# A minibinder for a Methylosinus DUF2293 protein

A methionine, long, flexible and greasy, lies on a helix of our target, a DUF2293 domain-containing protein from Methylosinus. Facing it is a 76-residue minibinder.

Target sequence: MADSTNLRSTDRSRFKIPQVLKHMRLHHPNCPSKHRGAIVARVAGRAWIEANIGKAVGITMDCYVRHTLTEYEGLLASGMNRDVARKMVKSKVDETIASWAPAPAS

Starting binder: MSEEEKRKYAKKALKNIVEIAKKKGGFSEKTVDAMRAVIKFFRDIDIREILDEVAEEIEDESLKEEFRRIAEELLQ

In silico complex, binder last:
Amino acid sequence: MADSTNLRSTDRSRFKIPQVLKHMRLHHPNCPSKHRGAIVARVAGRAWIEANIGKAVGITMDCYVRHTLTEYEGLLASGMNRDVARKMVKSKVDETIASWAPAPAS
Amino acid sequence: MSEEEKRKYAKKALKNIVEIAKKKGGFSEKTVDAMRAVIKFFRDIDIREILDEVAEEIEDESLKEEFRRIAEELLQ
């Protein structure tokens, strides 16, 4: 039996892999399966404070895309300021994530 | 971001790459990868002009030649 008095000490959200997969397929159906698997694993692999599944997925996708699908890491290696590099790649990150959204209903 | 801002950041990034190469005595694979990323990211401006400007500021002729050679390879 779950101890309701201990919920506050464990008061973090965790999302199971099937749950995260369902969310990804519904909202980001055109995400390539390789990237989807990596994002799902990262979301499910940590506890989340003050985040519903949509926020957790959104944060994780943003970080994943920036670090793996843009020139961000190379810009940092060139000595560029972190905040500047984030700003420079932001449109590419947003466009990439947007490209994974459902096609408009016909 | 304006073209002027892009040129400023591109030039600063390439100058930093040259300083890294200068300290290491040459261009390592990691340094070339950083240079590739800068050239690729800033492809929408006249990056060749920026590369020429940076190369002219390099005092060491051996380092300048290596920089120019790598830049030509990366522009292809």

That methionine is Met88. The site also includes helical Leu75, Ala77, Ser78 and Val84, and Glu71 and Met80 in loops. Below, residues numbered above 70 are the target's and the rest are the binder's. Each mutant is made from, and compared with, the best design so far, called the template. All structures and effects come from comparing computed models, not from measurement.

## Around Ser78

Ala13, on binder helix 1, only grazes target Ser78. Is binding preserved in the p.Ala13Ser mutant? Preserved and improved, the prediction says, and this becomes the template. Ser13 hydrogen-bonds to Ser78, so a small added hydroxyl apparently gives the target's hydroxyl a partner.

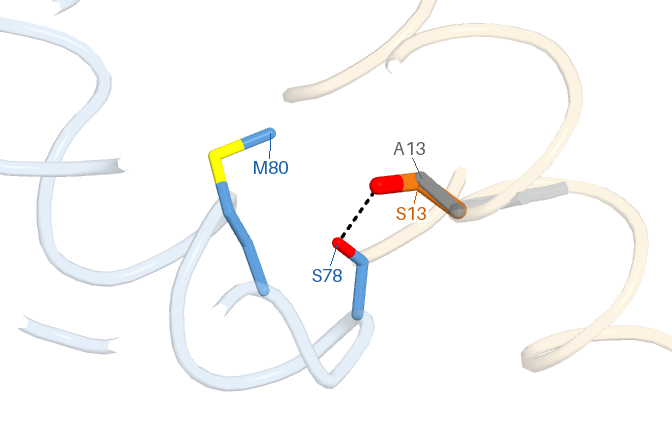
The p.Ala13Ser site with Ser78 and Met80, showing the old side chain in gray, the new in orange and target residues in blue. In every panel, a dashed line is a polar contact in that particular model; only those that persist from model to model count as bonds in the text.

Val38, on helix 2, brushes Leu75 and Ser78. What does p.Val38Ile do to predicted affinity? It reduces it sharply, leaving no reliable binding pose. The extra carbon may not fit this arrangement of the helices.

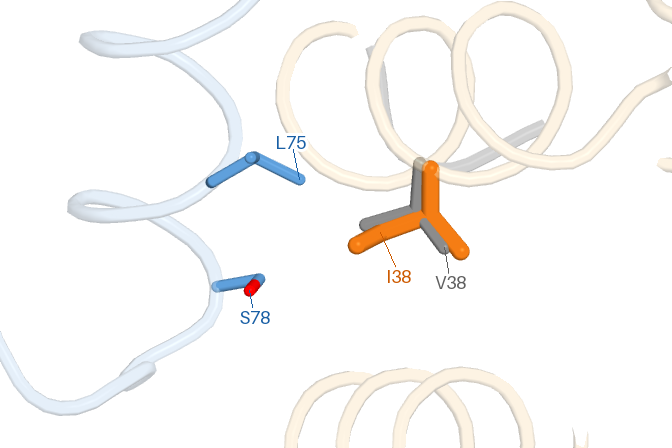
The p.Val38Ile site with target Leu75 and Ser78.

## Along the two helices

Tyr9, on helix 1, rests against Val84 and Met88. Does p.Tyr9Arg leave predicted binding better or worse? Worse. Arginine reaches the same residues, but a flexible, charged chain probably covers them less well than a flat ring.

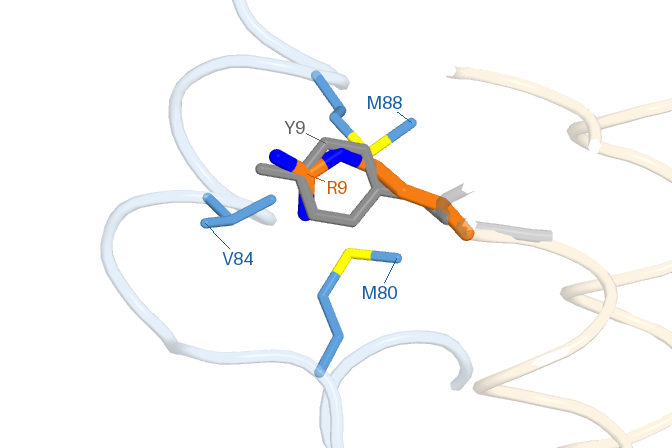
The p.Tyr9Arg site with target Met80, Val84 and Met88.

Ser13 bonds to Ser78, while Ala37 on helix 2 sits against Glu71 and Gly74. Does binding survive p.Ser13Ala with p.Ala37Val? No, it is predicted to fall steeply, with no dependable pose. Removing the hydroxyl undoes the earlier gain, and valine may crowd Gly74 in this setting.

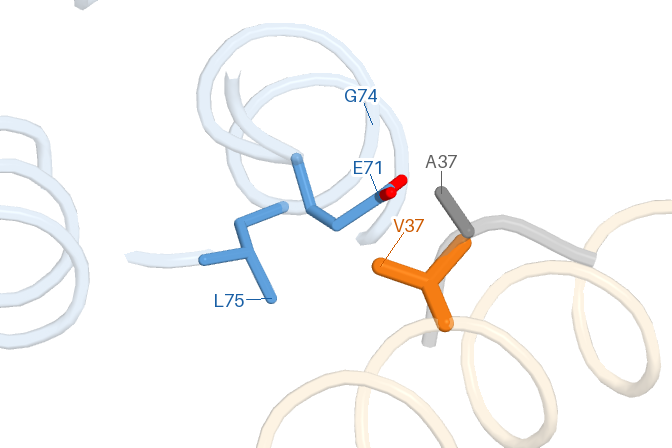
The p.Ala37Val site with target Glu71, Gly74 and Leu75.

Ile17 lies against Ser78, Ala37 against Glu71 and Gly74, and Phe42 against Met80 and Met88. What do p.Ile17Met, p.Ala37Ser and p.Phe42Pro do to affinity? They greatly reduce it in the model. The binder sits differently, and none of the new residues keeps a stable contact. Proline is a natural suspect, since it removes a ring and disrupts helices, but it is not tested alone.

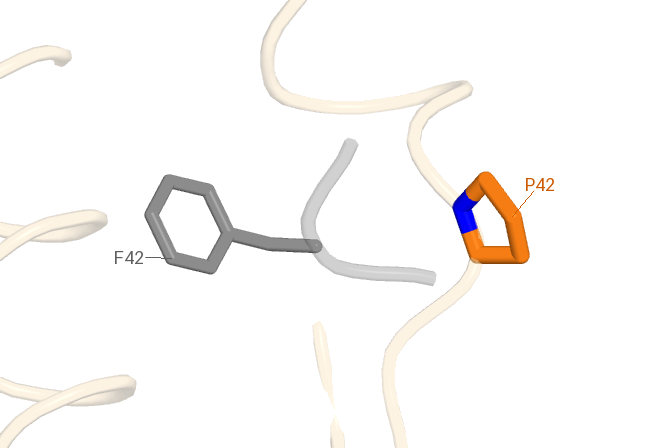
The p.Phe42Pro site, with the old binder laid onto the new pose and no target residue close enough to draw.

Ile20 just reaches Ala77, while Lys15 and Asp33 have no lasting target contact. Is the binder better or worse with p.Lys15Arg, p.Ile20Met and p.Asp33Ser? Better, by prediction, and all three enter the template. Met20 still only skims Ala77 and the others remain out of steady contact, so the contacts do not explain the gain.

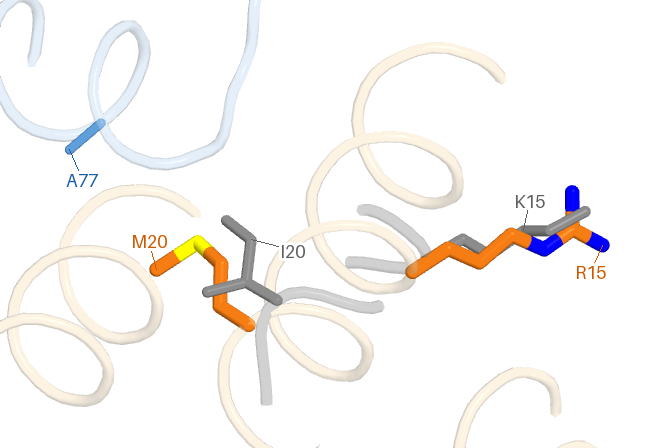
The p.Ile20Met and p.Lys15Arg sites with target Ala77.

## Opposite Leu75

Val38 still lightly touches Leu75 and Ser78. Is binding preserved with p.Val38Ile on this newer template? No, predicted binding is reduced. This time Ile38 settles against Ser78, perhaps an awkward neighbor for a larger hydrocarbon.

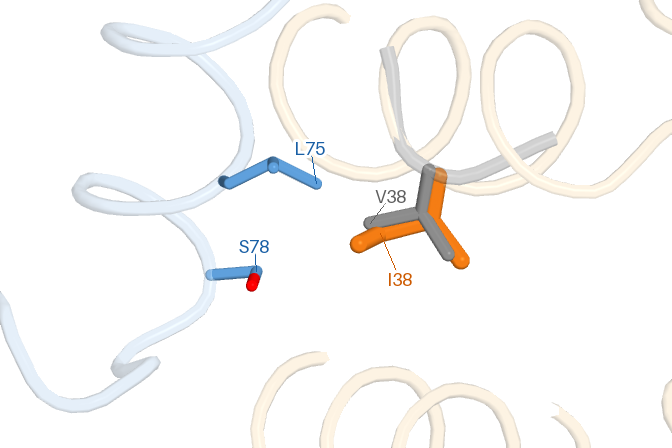
The p.Val38Ile site on the newer template, with target Leu75 and Ser78.

Ser13 bonds to Ser78, Met20 skims Ala77, Val38 brushes Leu75 and Ser78, and Lys40 packs against Glu71 in a salt bridge. What do p.Ser13Asn, p.Met20Leu, p.Val38Thr and p.Lys40Ile do to affinity? They cut it heavily in the prediction, and no trustworthy pose emerges. Losing the charge pair or lengthening the hydrogen-bonding side chain could each contribute.

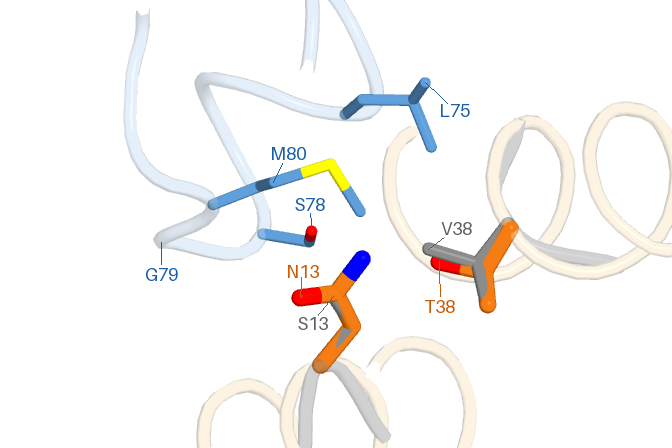
The p.Ser13Asn and p.Val38Thr sites, laid onto the earlier pose, with target Leu75, Ser78, Gly79 and Met80.

Ala34 lies against Ala77 and Ser78, one helical turn from Val38 and its light touch on Leu75 and Ser78. Is binding better or worse with p.Ala34Thr and p.Val38Ile? Neither; predicted binding looks about equal, and the template stays.

Yet the binder shifts. Thr34 meets Gly74 and Leu75, and Ile38 meets Leu75. Met1 moves from Met88 to Val84, Tyr9 trades Met88 for Met80 and Asn81, and Ala37 leaves Gly74. Since isoleucine alone loses ground, threonine seems to offset its cost, perhaps by steering it toward a greasier partner.

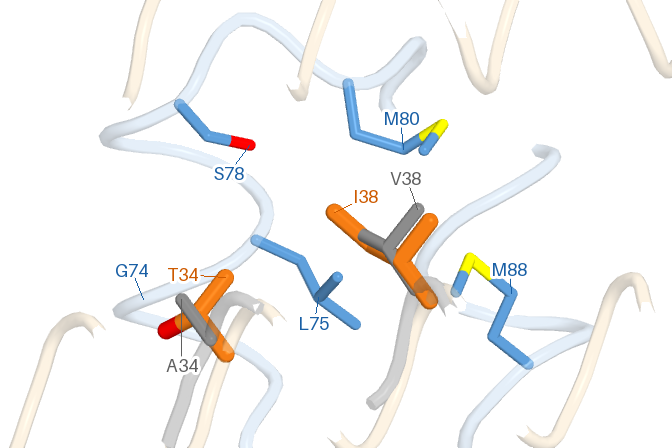
The p.Ala34Thr and p.Val38Ile sites, with the old binder laid onto the new pose, near target Gly74, Leu75, Ser78, Met80 and Met88.

Ala34 and Val38 start from those same contacts, while Glu19 and Ile39 have no steady ones. Is binding preserved when p.Glu19Lys and p.Ile39Val accompany p.Ala34Thr and p.Val38Ile? Preserved and improved in the model, so all four are carried forward.

The same shift occurs, with Thr34 on Gly74 and Leu75, but Ile38 now reaches Met88 as well as Leu75. Only Lys19 and Val39 distinguish this mutant from the previous one. Neither holds a target contact, so their help is presumably indirect and cannot be divided between them.

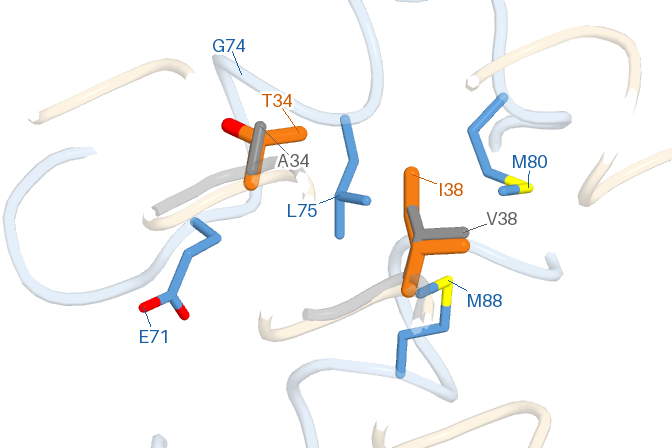
The p.Ala34Thr and p.Val38Ile sites, with the old binder laid onto the new pose, near target Glu71, Gly74, Leu75, Met80 and Met88.

## Across Met80 and Met88

Tyr9 now covers Met80, Asn81 and Val84. What does p.Tyr9Val do to predicted affinity? It reduces it. Valine keeps only Met80. Ile38 gains Met80 too, but Phe42 loses it, Met1 leaves Val84, and the Ser13 bond to Ser78 disappears. Taken with the arginine result, this suggests that position 9 needs a broad ring.

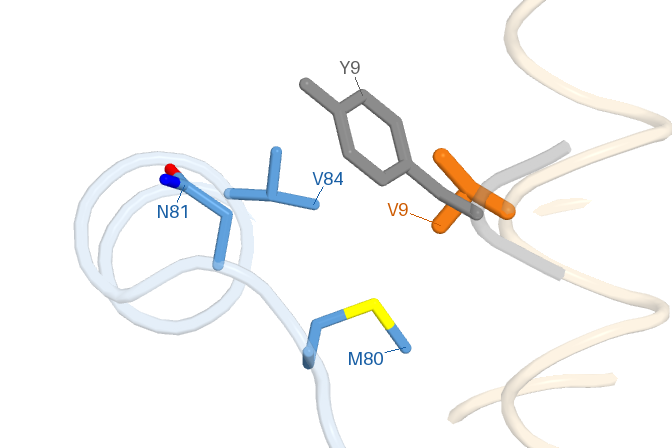
The p.Tyr9Val site with target Met80, Asn81 and Val84.

Ile38 nestles against Leu75 and Met88. Does p.Ile38Ala leave binding better or worse? Far worse, as modelled, with no convincing pose. Isoleucine is unwelcome in the earlier arrangement, but in the shifted one it probably fills a hydrophobic space that alanine cannot.

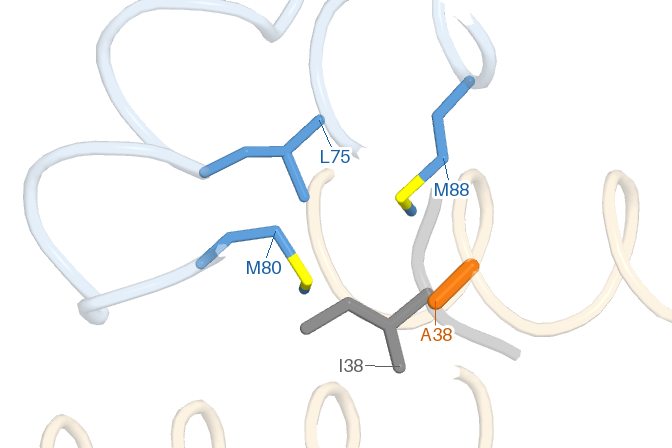
The p.Ile38Ala site with target Leu75, Met80 and Met88.

Ser13 hydrogen-bonds to Ser78 and the Met80 backbone, while Phe41 on helix 2 lies against Lys87 and Met88. Is binding preserved with p.Ser13Ile and p.Phe41Thr? No, the predicted loss is large, and the pose becomes uncertain. Isoleucine cannot replace the hydroxyl's bonds and threonine offers little of the ring's surface, so either could be responsible.

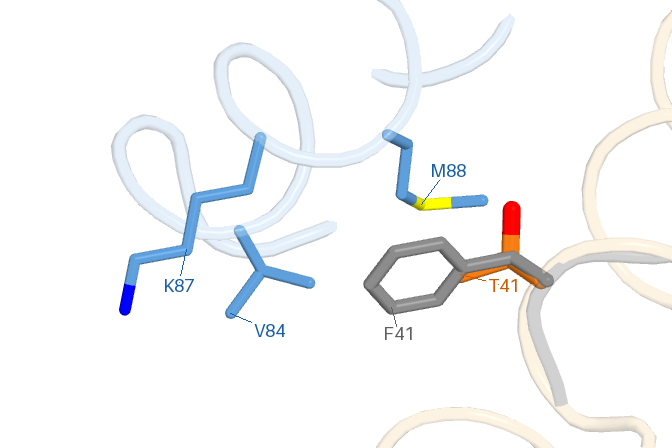
The p.Phe41Thr site, laid onto the earlier pose, with target Val84, Lys87 and Met88.

With Phe41 on Lys87 and Met88, what does p.Phe41Arg alone do to affinity? It lowers it greatly in the prediction. The binder adopts another pose, in which Arg41 has no persistent contact. Losing the ring on Met88 probably matters, and a positive charge beside Lys87 may add repulsion.

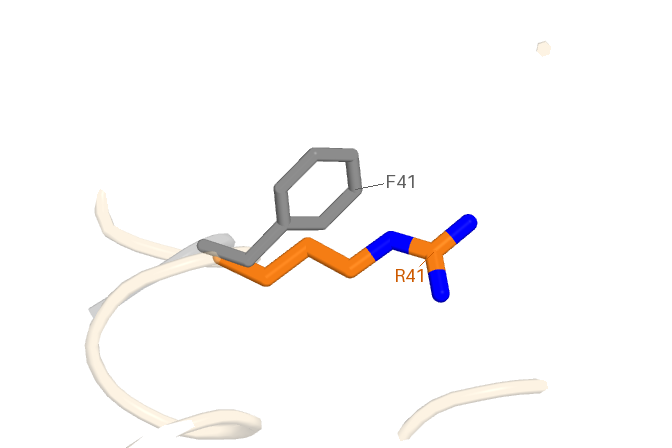
The p.Phe41Arg site, with the old binder laid onto the new pose and no target residue close enough to draw.

## From Ala77 across to Met88

Met20 now rests on Ser78, and Ala37 on Glu71. Is binding better or worse with p.Met20Gln and p.Ala37Val? Better, in the model, and both join the template. Gln20 hydrogen-bonds to the Ala77 backbone, while Val37 keeps Glu71 and adds Met88. Either could supply the gain. Valine appeared earlier in a much weaker mutant, but here Ser13 is present and the shift away from Gly74 may give it room.

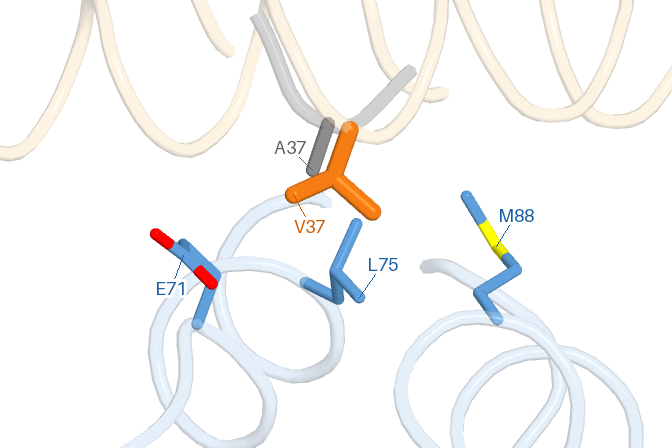
The p.Ala37Val site with target Glu71, Leu75 and Met88.

Asn16 lies against Ser78 and bonds to its backbone, Gln20 bonds to the Ala77 backbone, and Phe41 covers Lys87 and Met88. Is binding preserved with p.Asn16His, p.Gln20Arg and p.Phe41Lys? No, it is predicted to drop sharply, without a credible pose. Lysine at 41 echoes the arginine result, though replacing the amides may also hurt.

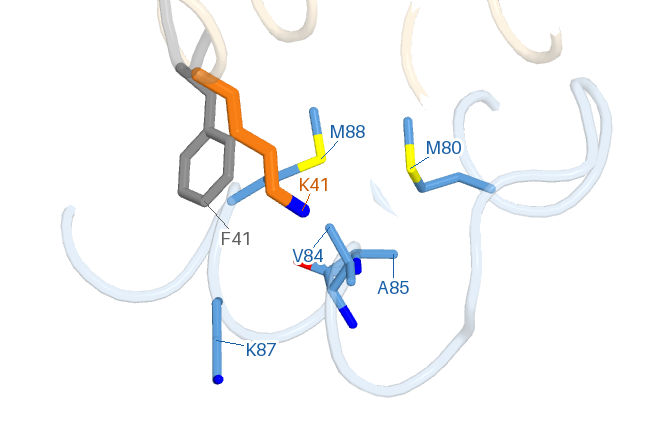
The p.Phe41Lys site, laid onto the earlier pose, with target Met80, Val84, Ala85, Lys87 and Met88.

Gln20 bonds to the Ala77 backbone, Ser33 touches Glu71, Ile38 meets Leu75 and Met88, and Phe42 spans Met80 and Met88. What do p.Gln20Met, p.Ser33Ala, p.Ile38Phe and p.Phe42Tyr do to predicted affinity? They reduce it severely, and no pose is well supported. Larger side chains may overfill the hydrophobic patch, but the Gln20 bond is sacrificed too, so the cause stays open.

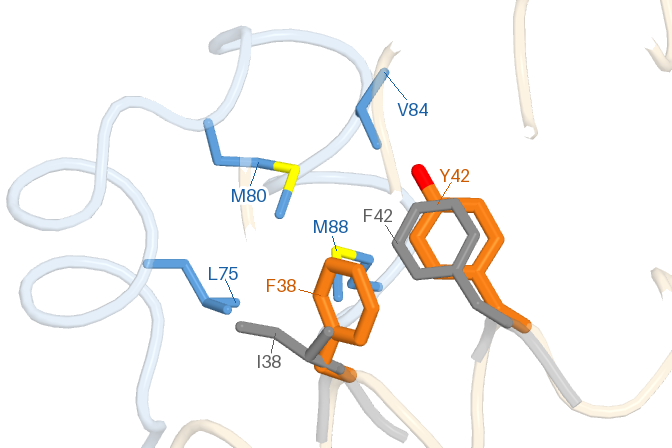
The p.Ile38Phe and p.Phe42Tyr sites with target Leu75, Met80, Val84 and Met88.

## The whole interface

The best design is the template that gained p.Met20Gln and p.Ala37Val. It is predicted to bind far better than the starting binder, with a confidently modelled interface.

Final binder: MSEEEKRKYAKKSLRNIVKQAKKKGGFSEKTVSTMRVIVKFFRDIDIREILDEVAEEIEDESLKEEFRRIAEELLQ

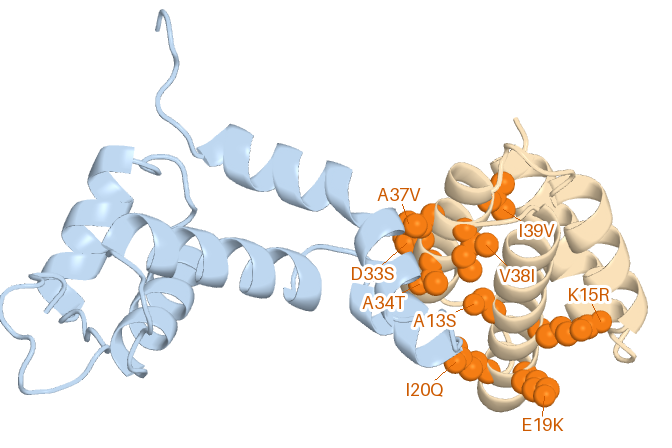
The final complex, with the target pale blue, the binder pale orange and side chains that differ from the start as orange spheres.

What does this target want? The predictions favor a hydrophobic face on helix 2, with Val37, Ile38, Phe41 and Phe42 gathered around target Met88 and reaching Leu75 and Met80. Single mutations support isoleucine over alanine at 38 and phenylalanine over arginine at 41; the evidence for 37 and 42 comes only from combinations. Ile38 is favored together with Thr34 and the shifted pose.

On helix 1, the predictions favor an aromatic ring at 9, over Met80, Asn81 and Val84, and a small hydroxyl at 13 for Ser78. The amides of Asn16 and Gln20 bond to the backbone of Ser78 and Ala77, though neither is tested alone.

The models argue against positive charge at 9 or 41, shrinking 9 or 38, and giving up the hydroxyl at 13. Proline in helix 2 and extra bulk at 38 and 42 are also suspect, on less direct evidence.